# Designing a minibinder against a penicillin-binding protein transpeptidase domain

The target is a penicillin-binding protein transpeptidase domain-containing protein from the Microgenomates group.

Target sequence: MVSEIKPKRQRQVISASAARVMTEMMIAAVDYGEAKWAKPKGYRIAGKTGTAQIPVAGHYDDKKTIASFIGFAPADEPAFVMLVTLREPASSPWGSETAAPLFFRIAGDLLTYYGLPPQ

Starting binder sequence: MADDSFRFTVIMAPDRDPDDLDEIKRRTKEVIRKLRKDDEFPLGDEVKEIDIIIILYSRLRRQ

Predicted structure:
């Protein structure tokens, strides 16, 4: 399997610089999101919200949704990636960002548990 | 661990302490309990399932 001496490129999709740009965009999404109040202070966290309806051919219950947040922290050298998914969140002022506060509280706890100080 | 509204999966790099799994699960359940009572962010009275998947990398070990 070592024939990949072409170290490269593999996936070179692009590039450290493209990955860095994507990460910075995800950090900004966190820092300017509606759930930023829950973010652990001093950490750079990259993340993205997701919302899906549970479509049932036509319908089963139009308000059935799945709210999710996926992210990683610390964003510059991640210790973990986490996905939080809530099925059928109640009416919430956070709309599609209903999963984010839970993500941030868990992320802050993990950062503390593993002794990763803010930058 | 009888909270059926909560599913929790952790995938750990081999150099992580496996005892962390139980402790992280316990701490995460406590976080969820607190958020259900939070006046500023109601986790949702009808949230039926909470699924959490965590992948712990080995890069930041060793402390």
């Amino acid at each position: 399997m070592v024939s990949e001496i072409k170290p490269k490129r593999q996936r070179q999709v692009i590039s450290a610089s493209a990955a860095r740009v994507m990460t910075e965009m995800m950090i900004a999404a966190v820092d300017y999101g509606e759930a930023k109040w829950a973010k652990p202070k001093g950490y750079r966290i990259a993340g993205k919200t997701g919302t899906a309806q549970i479509p049932v051919a036509g319908h089963y219950d139009d308000k059935k949704t799945i709210a999710s947040f996926i992210g990683f922290a610390p964003a510059d050298e991640p210790a973990f990636v986490m996905l939080v998914t809530l099925r059928e969140p109640a009416s919430s002022p956070w709309g599609s960002e209903t999963a984010a506060p839970l993500f941030f509280r868990i992320a802050g706890d993990l950062l503390t548990y593993y002794g990763l100080p803010p930058q | 661990m009888a909270d059926d509204s909560f599913r929790f999966t952790v995938i750990m790099a081999p150099d992580r302490d496996p005892d962390d799994l139980d402790e992280i699960k316990r701490r995460t359940k406590e976080v969820i309990r607190k958020l259900r009572k939070d006046d500023e962010f109601p986790l949702g009275d009808e949230v039926k399932e909470i699924d959490i998947i965590i992948i712990l990398y080995s890069r930041l070990r060793r402390q």

All structures here are computed, and the effects on binding are estimates that no experiment has tested.

## The central loop and the paired strand

The first mutant changes binder phenylalanine 41 to tryptophan and isoleucine 55 to leucine, and is predicted to bind about as well as the starting design, which remains the baseline. Phe41, in the binder's central loop, lies against target Trp37, Trp94 and Pro101. The larger ring trades Trp94 for Leu102 and Arg105, and nearby loop residues gain contacts to no net benefit. Position 55, in the binder strand that pairs with the target, keeps its backbone hydrogen bonding to target Val81.

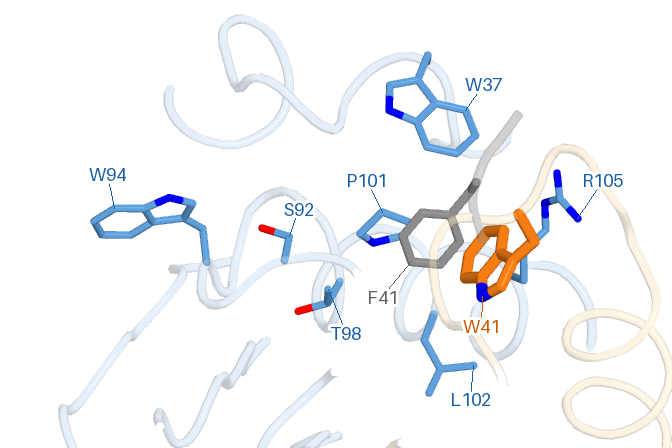
Phenylalanine 41 to tryptophan near target Trp37, Trp94, Pro101, Leu102 and Arg105, with the old side chain gray, the new one orange and target residues blue. Only one of the repeated predictions is pictured each time, with dashes for its possible hydrogen bonds; a bond that most other predictions lack is treated as absent in the text.

Changing binder aspartate 51 to glutamate leaves predicted binding essentially unchanged, and the baseline stays. Both residues hydrogen-bond to target Thr85 backbone to backbone, an interaction that a slightly longer acidic side chain need not disturb.

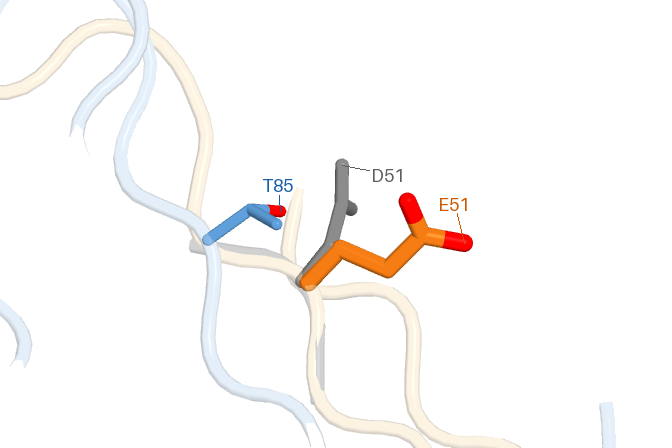
Aspartate 51 to glutamate, beside target Thr85.

With glutamate 23 to valine and isoleucine 54 to proline, the binder is predicted to bind worse and is set aside. Valine, in the binder's helix, still meets target Tyr113 as glutamate does. In the strand, however, proline loses the hydrophobic contacts of Ile54 with target Met82 and Leu110, and the binder docks differently. Proline lacks an amide hydrogen and fits strands poorly, making it the likelier cause, though the two mutations are not separated.

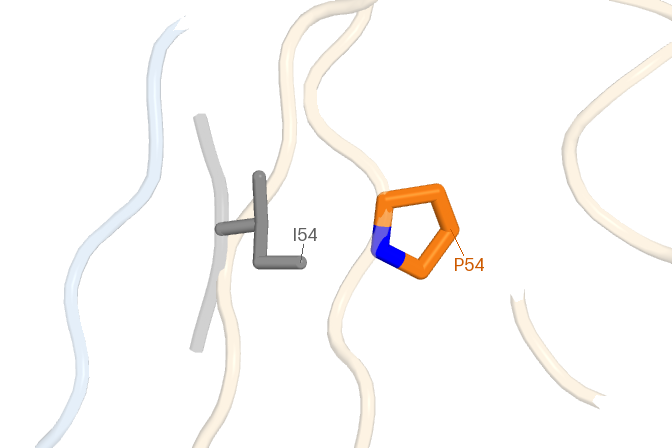
Isoleucine 54 to proline, with the baseline superimposed on the mutant.

## Loops at the edges of the interface

Binder arginine 16 to lysine makes no appreciable difference to predicted binding and is not kept. Arg16, in a loop before the helix, rests against target Tyr114, whereas lysine finds no lasting partner. That peripheral contact appears dispensable.

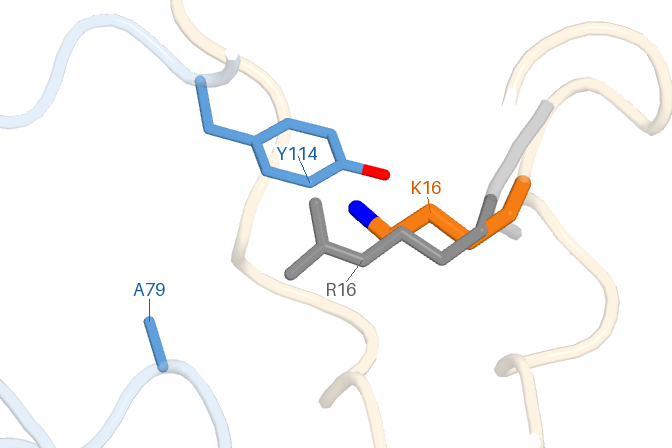
Arginine 16 to lysine, near target Ala79 and Tyr114.

A mutant with binder glutamate 46 to glycine is also predicted to bind much like the baseline, which stands. This central loop position only grazes the target, at Arg87 and Glu88 before and at Glu88 and Ala90 after. Binder Phe41 gains a contact with target Arg105, and binder Pro42 reaches target Trp37 and Ser91, without a clear payoff.

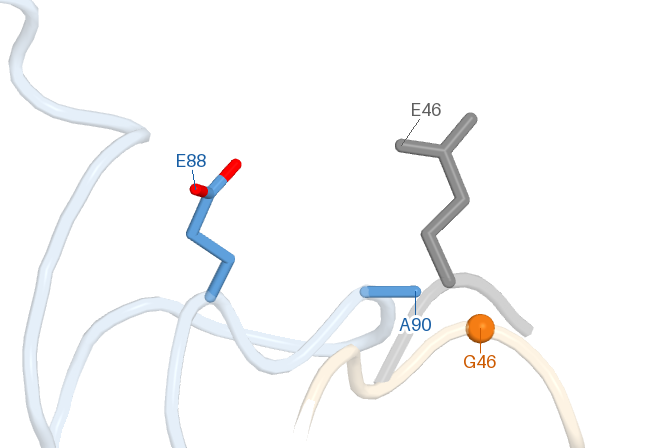
Glutamate 46 to glycine, beside target Glu88 and Ala90.

When binder glycine 44 becomes phenylalanine, predicted binding again holds level, so glycine stays. It has no persistent target contact, while the new ring reaches from the loop to target Leu86 and Leu102. Covering leucines with an aromatic group is chemically reasonable, but an added contact does not guarantee an advantage.

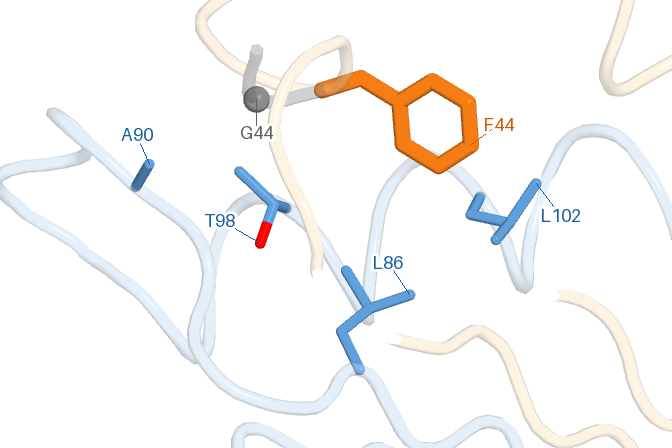
Glycine 44 to phenylalanine, among target Leu86, Ala90, Thr98 and Leu102.

## Side chains along the strand

The mutant combining binder glutamate 49 to lysine with isoleucine 54 to glycine is predicted to bind more weakly and is dropped. Glu49 makes a salt bridge and backbone hydrogen bonding with target Arg87; lysine retains neither and carries the same charge as the arginine. Glycine has no side chain to cover target Met82 and Leu110. The binder shifts, and its Asp20 and Ile24 lose target Tyr114. Either mutation could contribute, although both mutants lacking Ile54 fare poorly.

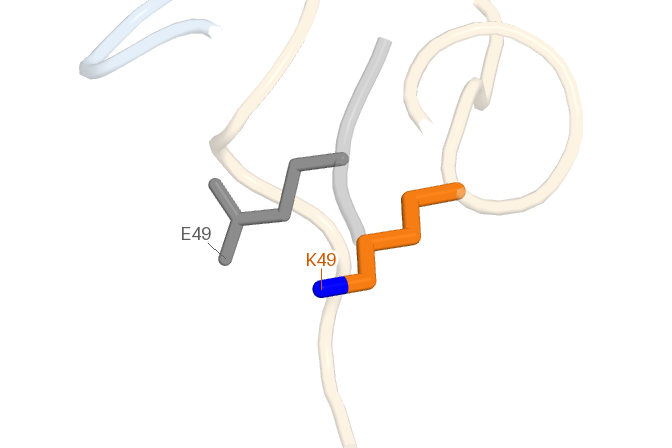
Glutamate 49 to lysine, with the baseline superimposed on the mutant.

Weaker binding is also predicted for binder isoleucine 32 to methionine together with lysine 48 to arginine, so neither is kept. Methionine turns a marginal contact with target Leu102 into a fuller one. Arg48 preserves the backbone pairing with target Arg87 and no longer sits close to the like charge of target Lys64, but gives up the lysine's contact with target Glu88. Elsewhere, binder Asp20 loses target Tyr114 and binder Ile50 loses target Leu86. These losses may outweigh the gains, but cannot be assigned to one mutation.

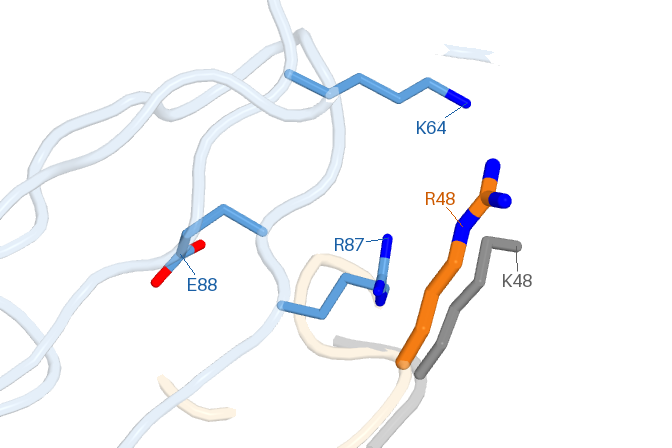
Lysine 48 to arginine, near target Lys64, Arg87 and Glu88.

On its own, binder isoleucine 50 to serine is predicted to bind worse, and the baseline is retained. Ile50 lies against target Leu86, a contact the small, polar serine cannot maintain. The binder slips: its Asp51 now pairs with target Arg87, its Val47 leaves target Leu86, and its Asp20 loses target Tyr114. A hydrophobic side chain here probably helps hold the strand in register.

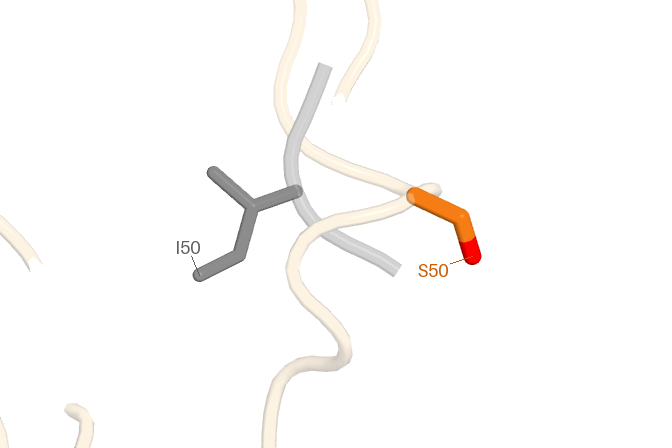
Isoleucine 50 to serine, with the baseline superimposed on the mutant.

## Loops flanking the helix and strand

Binder arginine 16 to valine gives no meaningful change in predicted binding and is not adopted. Valine only brushes target Tyr114, while new contacts appear elsewhere, including a salt bridge between binder Asp38 and target Arg105. As with lysine, the arginine's contact seems to matter little.

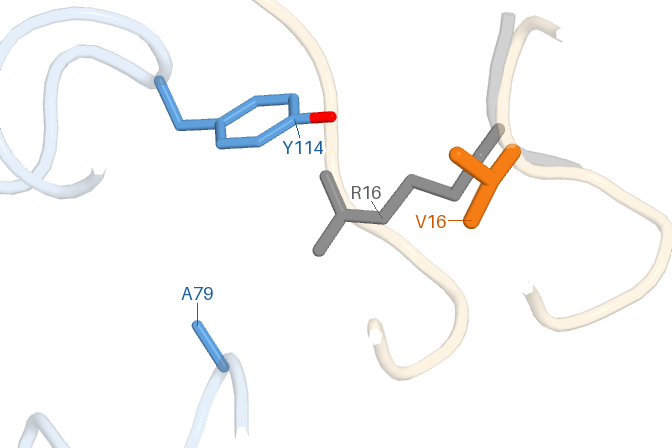
Arginine 16 to valine, near target Ala79 and Tyr114.

Pairing binder glutamate 46 to glycine with tyrosine 57 to leucine yields a mutant that is predicted to bind more tightly, and it becomes the baseline. Gly46 remains at the fringe of the interface. Leu57, just past the strand, keeps the tyrosine's contacts with target Pro78, Ala79 and Val81, including backbone pairing with Ala79, and adds target Phe80. Binder Arg16 also gains a hydrogen bond to the backbone of target Ala79. A branched aliphatic side chain may fit this nonpolar patch better than a phenol ring. Since Gly46 alone is neutral, the gain likely depends on Leu57, either by itself or in combination.

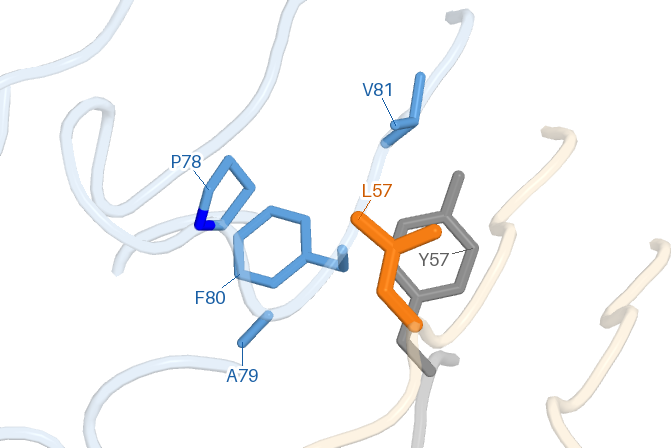
Tyrosine 57 to leucine, beside target Pro78, Ala79, Phe80 and Val81.

Against this new baseline, binder arginine 62 to lysine is predicted to bind about equally well and is not carried forward. Lysine makes fuller contact with target Glu77 than arginine does, but the charge is unchanged and this position in the binder's tail is probably too peripheral to matter.

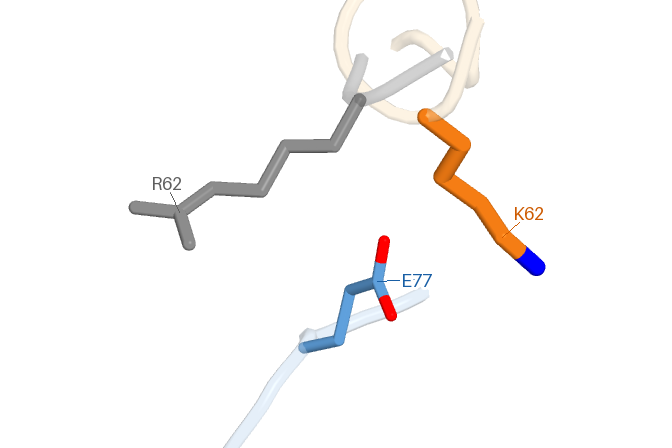
Arginine 62 to lysine, beside target Glu77.

The mutant with binder glycine 44 to alanine is predicted to bind better and takes over as the baseline. Neither residue makes a lasting target contact, but the neighbors change: binder Asp45 now meets target Ala90 and Ser91, and binder Gly46 forms backbone hydrogen bonding with target Ala90. Alanine restricts the backbone more than glycine and may settle the loop against the target. Phenylalanine brings no such gain in the earlier baseline, so the benefit may require a small side chain, the accompanying Gly46, or both.

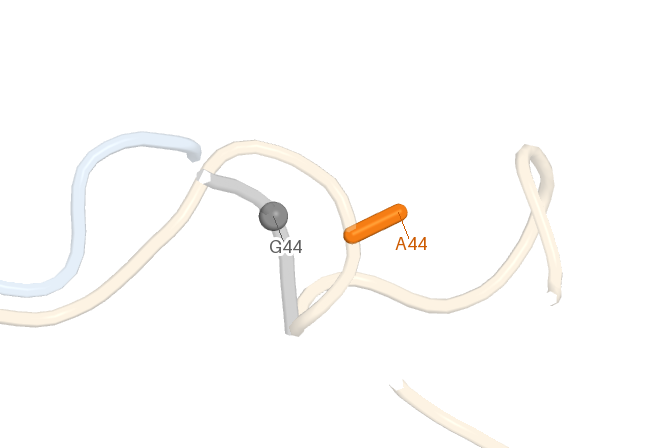
Glycine 44 to alanine in the binder's central loop.

## The strand and the tail

Predicted binding is about the same after binder glutamate 49 to alanine, so the baseline holds. Here Glu49 touches target Arg87 without the salt bridge seen in the starting design. Alanine loses that side-chain contact but preserves the backbone pairing, which appears to be the part that counts.

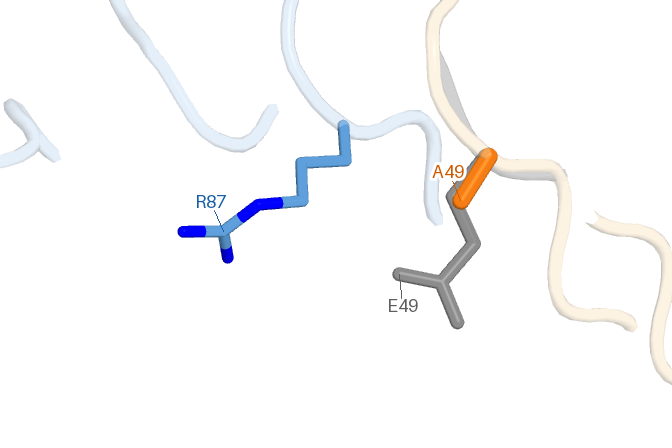
Glutamate 49 to alanine, beside target Arg87.

Changing binder serine 58 to arginine and arginine 59 to proline gives a mutant predicted to bind more weakly, and both mutations are discarded. Unlike serine, Arg58 engages the target, hydrogen-bonding to the backbone of Glu77 and touching Ala79. Pro59 gives up the Ala79 contact of Arg59 and only skims target Tyr114. Binder Leu60 moves against target Tyr113 and Tyr114, while binder Arg16 loses target Ala79 and Tyr114, and binder Asp20 loses packing with target Tyr113. The rearranged tail may disturb these neighbors, though neither mutation is tested alone.

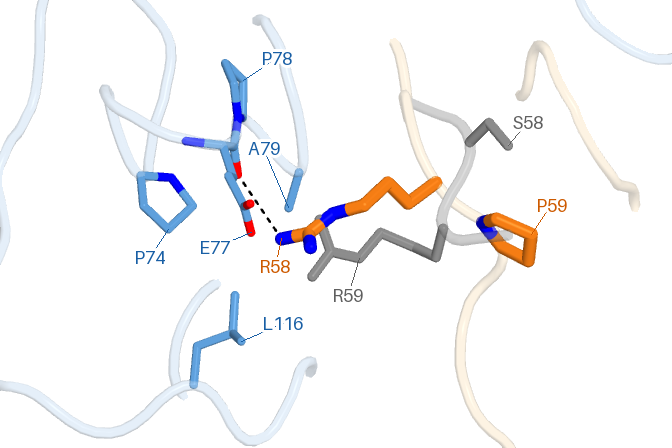
Serine 58 to arginine and arginine 59 to proline, near target Pro74, Glu77, Pro78, Ala79 and Leu116.

Binder glutamate 49 to glutamine with isoleucine 53 to lysine is predicted to bind comparably to the baseline, which stays. Like alanine, glutamine keeps only the backbone pairing with target Arg87. Lys53 retains both backbone and side-chain contact with target Leu83, plausibly through its aliphatic stem. Binder Ile54 loses target Leu110 without an evident penalty.

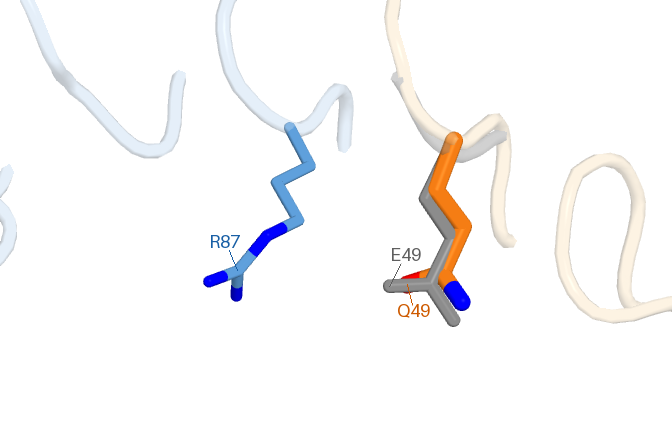
Glutamate 49 to glutamine, beside target Arg87.

## What this target wants from a binder

The best design carries glycine 44 to alanine, glutamate 46 to glycine and tyrosine 57 to leucine. It is predicted to bind more tightly than the starting design, with a confidently modeled interface.

Final binder sequence: MADDSFRFTVIMAPDRDPDDLDEIKRRTKEVIRKLRKDDEFPLADGVKEIDIIIILLSRLRRQ

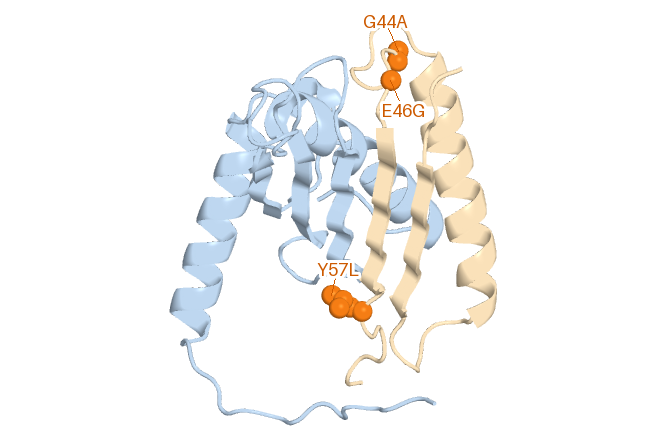
The final complex, with the target pale blue, the binder pale orange and the side chains that differ from the start as orange spheres.

The predictions favor a binder strand that pairs with the target backbone from Ala79 to Arg87. Its hydrophobic side chains appear to anchor it: Ile50 against target Leu86, Ile52 against Met82 and Ile106, and Ile54 against Met82 and Leu110. The evidence is most direct for Ile50, while Ile52 is never varied. Binder positions 49, 51, 53 and 55 tolerate the substitutions that preserve backbone pairing.

Alongside the strand, the modeled helix places binder Ile24 against target Leu110, Tyr113 and Tyr114, and binder Arg27 in a salt bridge with target Asp109. Binder Asp20 hydrogen-bonds to both tyrosines, and losing some of its contacts is a recurring feature of mutants predicted to bind worse.

In the loops, the models favor leucine at binder position 57, against target Pro78 to Val81, and alanine at 44 in the presence of Gly46. Either aromatic residue tried at 41 serves near target Trp37 and Pro101, and positions 16 and 62 are permissive. The predictions argue against a small polar residue at 50 and, less directly, against glycine or proline at 54, lysine at 49, the Met32 and Arg48 pair, and the Arg58 and Pro59 pair. New contacts at the edges offer little when established ones are lost.